# Nanobody mutations against a DUF6455 domain-containing protein

The target is a DUF6455 domain-containing protein from Rhodobacterales, or possibly one domain of it.

Target sequence: MTTPVPQREKMRRHTALFDDMAHRVGVDLQDSAISGALTMDEISHAVARCCGCDAPQHCAGLLRREVPMERPPNYCRNGDLLMRLKGDT

Starting nanobody, numbered sequentially rather than by an antibody scheme: EVQLVESGGGVVQPGGSLRLSCAASGFLFSRHTMYWYRQAAGIERELIASISSSGRTYYVDSVKGRFTISRDNSENTMYLQMNSLRAEDTGLYYCAKLKSFLLFLLPGGALENYVWGQGTLVTVSS

The two are predicted to dock like this:
Amino acid sequence: MTTPVPQREKMRRHTALFDDMAHRVGVDLQDSAISGALTMDEISHAVARCCGCDAPQHCAGLLRREVPMERPPNYCRNGDLLMRLKGDT
Amino acid sequence: EVQLVESGGGVVQPGGSLRLSCAASGFLFSRHTMYWYRQAAGIERELIASISSSGRTYYVDSVKGRFTISRDNSENTMYLQMNSLRAEDTGLYYCAKLKSFLLFLLPGGALENYVWGQGTLVTVSS
Repeated sequence: MTTPVPQREKMRRHTALFDDMAHRVGVDLQDSAISGALTMDEISHAVARCCGCDAPQHCAGLLRREVPMERPPNYCRNGDLLMRLKGDT
Repeated sequence: EVQLVESGGGVVQPGGSLRLSCAASGFLFSRHTMYWYRQAAGIERELIASISSSGRTYYVDSVKGRFTISRDNSENTMYLQMNSLRAEDTGLYYCAKLKSFLLFLLPGGALENYVWGQGTLVTVSS
């Protein structure tokens, strides 16, 4: 563990946001991983991309509403990944 | 807030059947994998079955062929049909969901990442 405390908290926050966004757009990441459509490397890269997001507060606000979405917001750096996984299911 | 409420438990003779229900609210039920666990007295909770958002099922060997997990996404309800019940099936049955699958996978993830219902008691006795 070489990551400072603020960086670890940022990673955990964005991991949760990515997981919640996946559910919101109709992607079950657990099922995708089990089926082989999503690899551990892809998960790691997706979390890293999410950590680079400039709009985490807006994302969190959208996710608090518990309303299904057809696609992630335009700013989501994992939009292409999520839409691919949605099409595979 | 996420709520899971089990029902359908009761007293039944060996060889009998029960159907358990888990009513869910506070999340997009159709988008999540759901779990059934059971706990006999003095023993830790054990996973017995799961059903994914796509309907993929898993059963532990001790219940395979006797229990059937299912879901009705229009009613936000998961079911466990239990047939050919045995004395060793006696216990408190819980439905569960993970709070976050990805956080469960990360180092430091803990089994406390589940949301649990209150449980419904199943007693199999002659």

Every structure and outcome here reflects a prediction model's reading of the interface, and none is a lab measurement.

## Contacts across the three CDRs

The first step is R31E in the binder's CDR1, where the arginine hydrogen-bonds to the backbone of target H23 and R24 and rests against H23 and G26. The variant is predicted to bind worse than the start. The model cannot place it reliably, so there are no new contacts to interpret. Glutamate cannot donate those hydrogen bonds, and its charge is probably unwelcome near target D28.

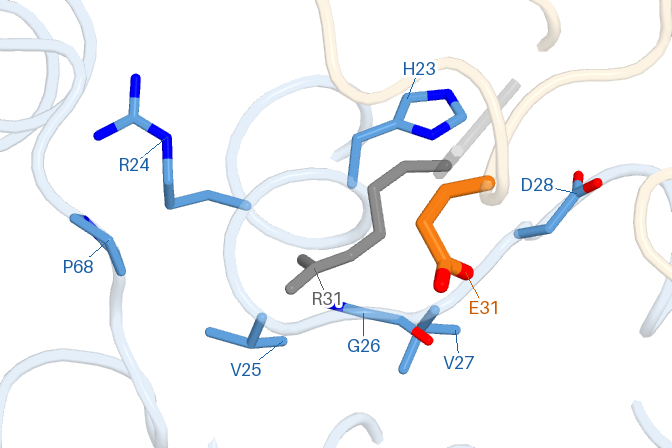
R31E near target H23, R24, G26 and D28, with the old side chain in gray, the new one in orange and target residues in blue. Throughout, dashed lines are the polar contacts of just the one model drawn; the description keeps to bonds found in a majority of the models.

S100M replaces a CDR3 serine that hydrogen-bonds to target D19. The modelled interaction gets weaker, and no dependable binding geometry emerges. Methionine lacks the hydroxyl and needs more room, and either could matter beside a carboxylate.

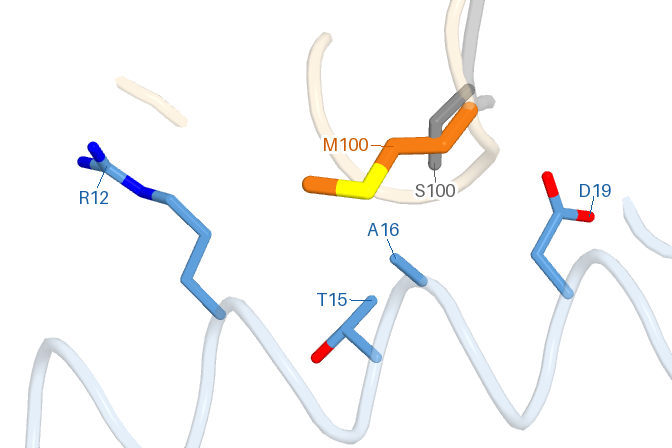
S100M with target R12, T15, A16 and D19.

Next door, F101S changes a residue that lies against target L29, Q30 and A33 while its backbone hydrogen-bonds to D19. The result is a poorer predicted binder whose placement is uncertain. Serine has the same backbone groups, so the likely loss is the ring's cover over this largely nonpolar patch.

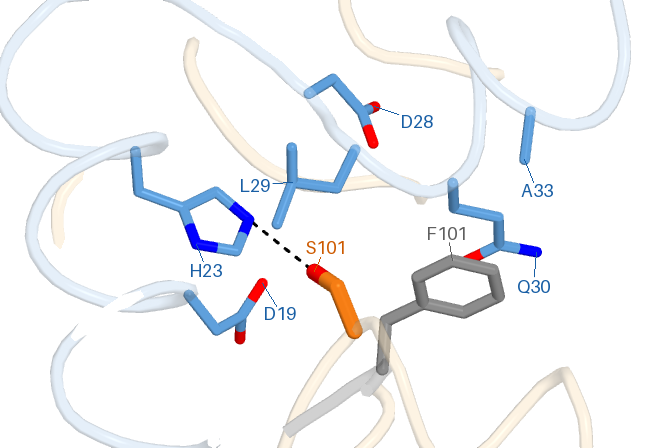
F101S with target D19, L29, Q30 and A33.

In CDR2, S54D puts aspartate where a serine hydrogen-bonds to target D31. This variant is predicted to bind worse, and the model does not settle on a complex. Replacing a hydrogen-bond donor with a second carboxylate plausibly turns attraction into repulsion.

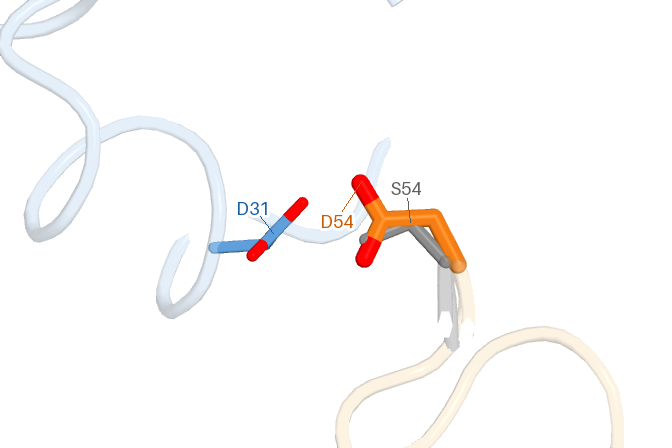
S54D, laid onto the earlier design's pose, beside target D31.

S52L enlarges a CDR2 residue that only grazes target D28 and D31. Predicted binding is about the same, so the starting design remains the current lead. The leucine sits against D31, while binder L105 loses contact with target M40. These changes may offset each other, or a nonpolar contact with aspartate may simply be worth little.

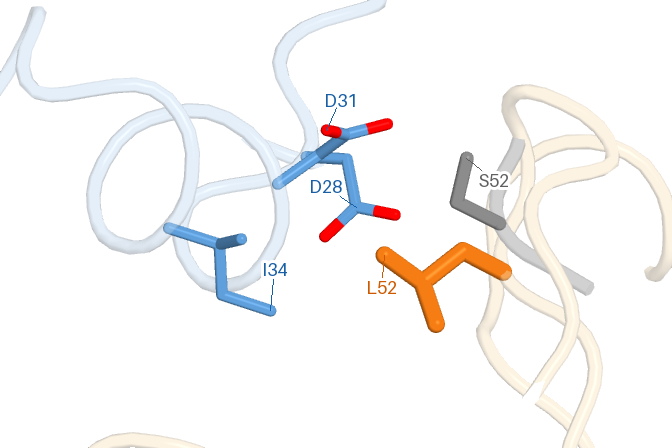
S52L with target D28, D31 and I34.

## CDR3 and the neighboring CDR1 histidine

P107Y swaps a CDR3 proline that has no consistent target contact for tyrosine. The modelled interaction gets stronger, and this variant becomes the current lead. Y107 lies against target R12, and nearby binder leucines gain partners: L103 reaches target A16, and L106 reaches I43. Aromatic rings pack well against arginine, and removing proline's backbone restraint may also help the loop settle. This step cannot separate the two effects.

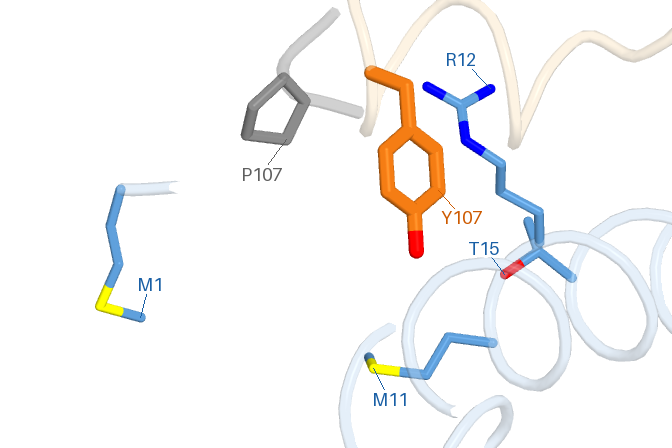
P107Y with target M1, M11, R12 and T15.

With Y107 carried forward, H32N alters the CDR1 histidine that leans on target H23. It is predicted to bind worse than the current lead. Asparagine only brushes H23 and D28, which suggests that a smaller polar group cannot replace the ring's packing surface.

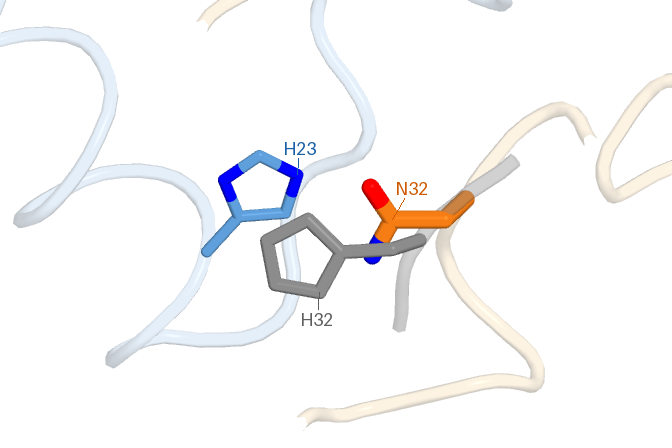
H32N beside target H23.

Back in CDR3, L105Y replaces a leucine that touches target M40. The modelled interaction is essentially unchanged, and L105 stays. Tyrosine contacts both M40 and I43, and binder L106 also picks up M40. Leucine apparently does enough here already, and extra contacts need not improve a design.

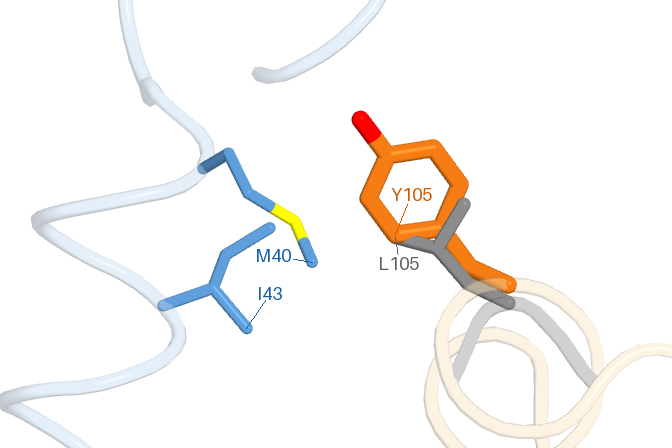
L105Y with target M40 and I43.

F101V revisits the ring that covers target L29, Q30 and A33, whose backbone also bonds to D19. The variant is a far poorer predicted binder, with no trustworthy docked arrangement. Being hydrophobic seems insufficient at this position, as short, branched valine probably cannot span the surface that phenylalanine does.

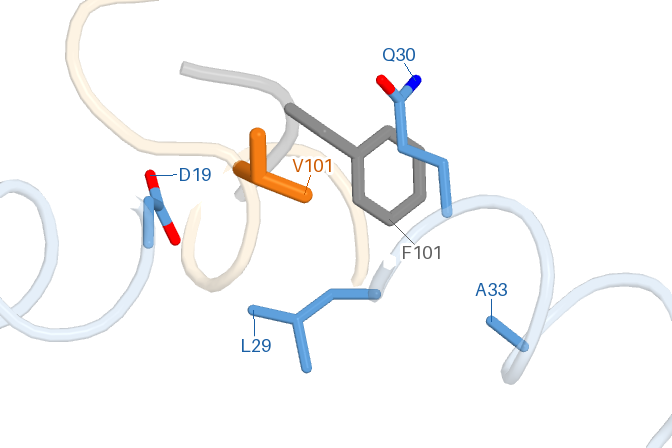
F101V with target D19, L29, Q30 and A33.

## CDR1 and CDR2 along target H23 to D31

R56F puts phenylalanine in place of the CDR2 arginine that forms a salt bridge with target D31. The modelled interaction gets much weaker. F56 finds no lasting contact with the target, so the charge pair is lost with nothing in return. Together with S54D, this suggests that D31 favors positive or hydrogen-bond-donating partners.

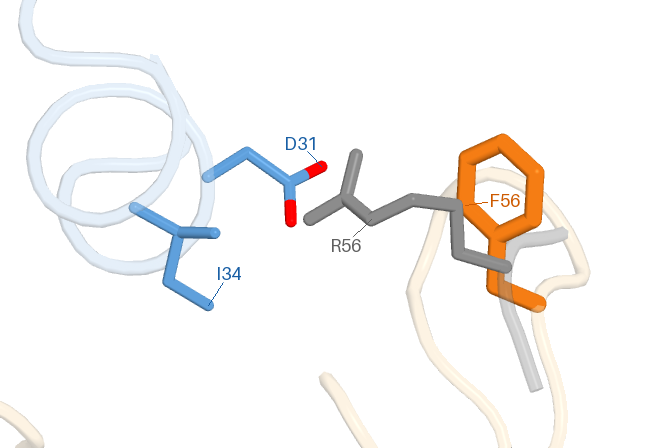
R56F with target D31 and I34.

R31S shortens the CDR1 arginine, which hydrogen-bonds to the backbone of target H23 and R24, bonds to H23 through its own backbone, and touches H23 and G26. The variant is predicted to bind better and becomes the current lead, carrying S31 and Y107.

Serine gives up the R24 bond but keeps the other contacts and adds a hydrogen bond to the H23 side chain. Binder T33 gains backbone and side-chain hydrogen bonds to target D28, and binder S52 now rests on target D31. A small polar residue may let this stretch of the binder sit more snugly.

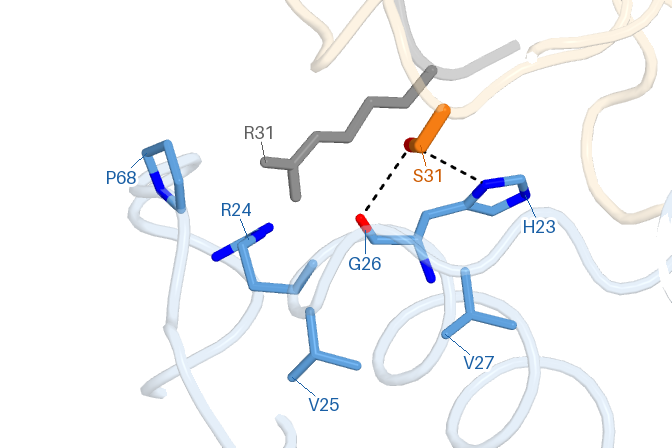
R31S with target H23, R24 and G26.

The next step, Y35R, changes a CDR1 tyrosine that hydrogen-bonds to target Q30. It yields a poorer predicted binder. Arginine still bonds to Q30, and binder S53 gains a bond to target D31, but the T33 backbone bond to D28 and the S52 contact with D31 disappear. The cost may lie in unsettling these neighbors.

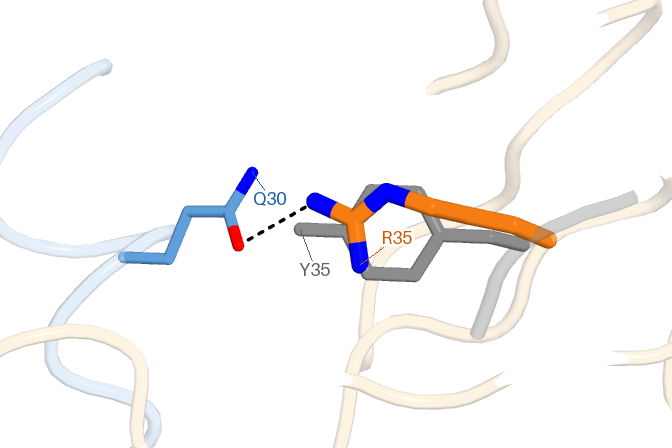
Y35R beside target Q30.

L28I moves the branch point of a CDR1 side chain that lies against target R24 and P68. Predicted binding holds about level, and L28 is kept. Isoleucine touches the same residues. Binder T33 trades its hydrogen bonds to target D28 for one to Q30, and S31 loses its bond to the target H23 backbone. The preserved packing may explain why this rearrangement is tolerated.

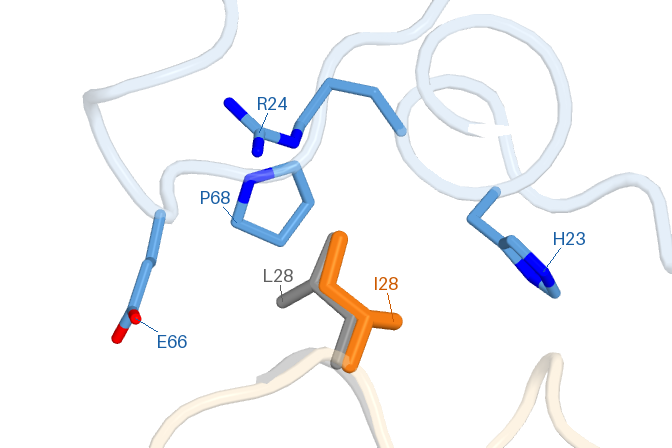
L28I with target H23, R24, E66 and P68.

## The CDR3 and CDR1 loops

F101N introduces an amide where the binder's ring meets target L29, Q30 and A33 and its backbone bonds to D19. This variant is predicted to bind far worse, and its position on the target is unresolved. Serine, valine and asparagine differ in polarity, but all are smaller and lack a ring, pointing to a need for broad nonpolar coverage.

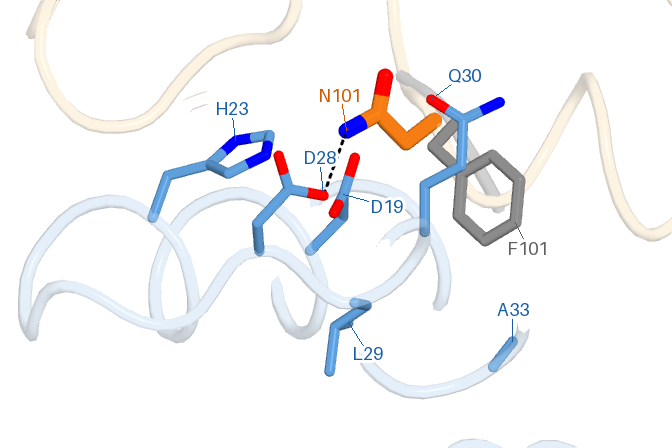
F101N with target D19, L29, Q30 and A33.

S31K lengthens the binder serine that hydrogen-bonds to both the backbone and side chain of target H23 and touches H23 and G26. The modelled interaction weakens. Lysine keeps only its own backbone bond to H23 and the G26 contact. Binder L28 loses target P68, and T33 exchanges its D28 bonds for one to Q30. Like arginine, lysine seems too long for the close fit that serine allows.

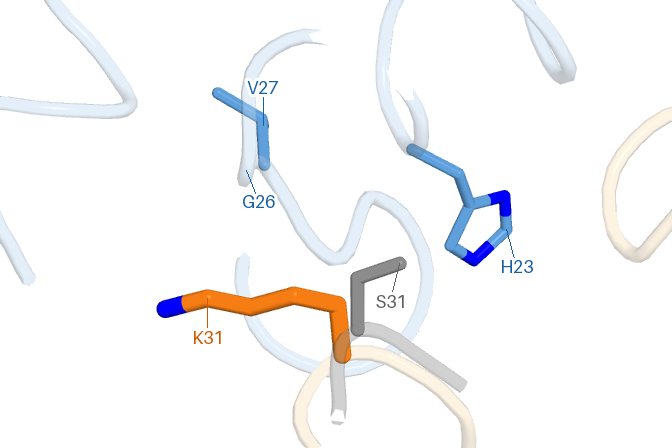
S31K with target H23, G26 and V27.

A110G removes a methyl group from a CDR3 position with no persistent target contact. The variant is a better predicted binder and takes over as the current lead. Glycine makes no regular contact either, and the only gain is binder R56 touching target S35. Extra backbone freedom might help the loop, but the contacts do not really explain the result.

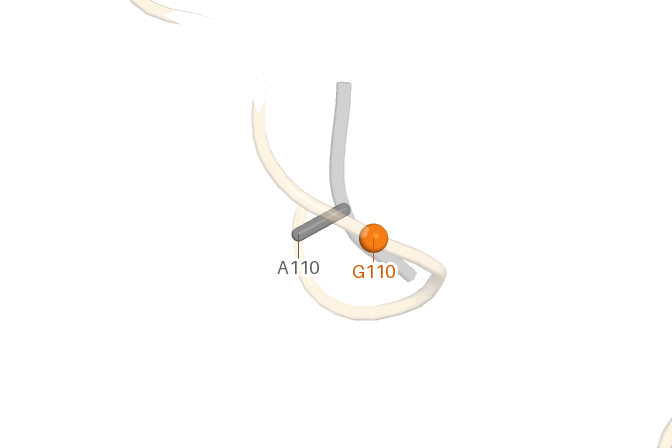
A110G, with no target residue close enough to be drawn.

## The whole interface

The best design overall combines R31S, P107Y and A110G. It is predicted to bind far better than the start, and its interface is modelled with confidence.

Final sequence: EVQLVESGGGVVQPGGSLRLSCAASGFLFSSHTMYWYRQAAGIERELIASISSSGRTYYVDSVKGRFTISRDNSENTMYLQMNSLRAEDTGLYYCAKLKSFLLFLLYGGGLENYVWGQGTLVTVSS

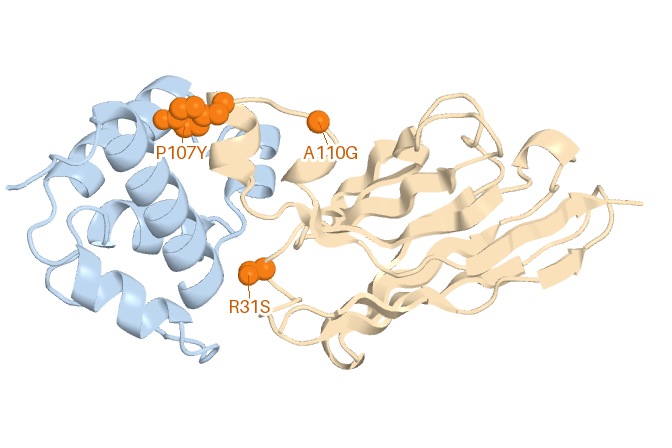
The final complex, with the target in pale blue, the binder in pale orange and the side chains that differ from the start as orange spheres.

In CDR3, the predictions favor broad nonpolar packing around a polar anchor. Binder F101 covers target L29, Q30 and A33, while S100 and the backbones of F101 and L102 hydrogen-bond to target D19. Tyrosine is preferred to proline at binder position 107, facing target R12, and glycine to alanine at 110. Position 105 accepts leucine or tyrosine. Binder L102, L103 and L106 also lie against the target's helices, though no mutation tests them.

In CDR1 and CDR2, the predictions favor a close polar fit: small S31 and the H32 ring at target H23, Y35 at Q30, and the S54 hydroxyl and positive R56 at D31. Binder T33 and S53, both untested, hydrogen-bond to target D28. Binder position 28 tolerates leucine or isoleucine, and 52 serine or leucine.

On the binder, the predictions argue most strongly against shrinking F101 or giving up the R56 salt bridge. They also disfavor acidic residues at 31 and 54, long side chains at 31 and 100, and the loss of the rings at 32 and 35.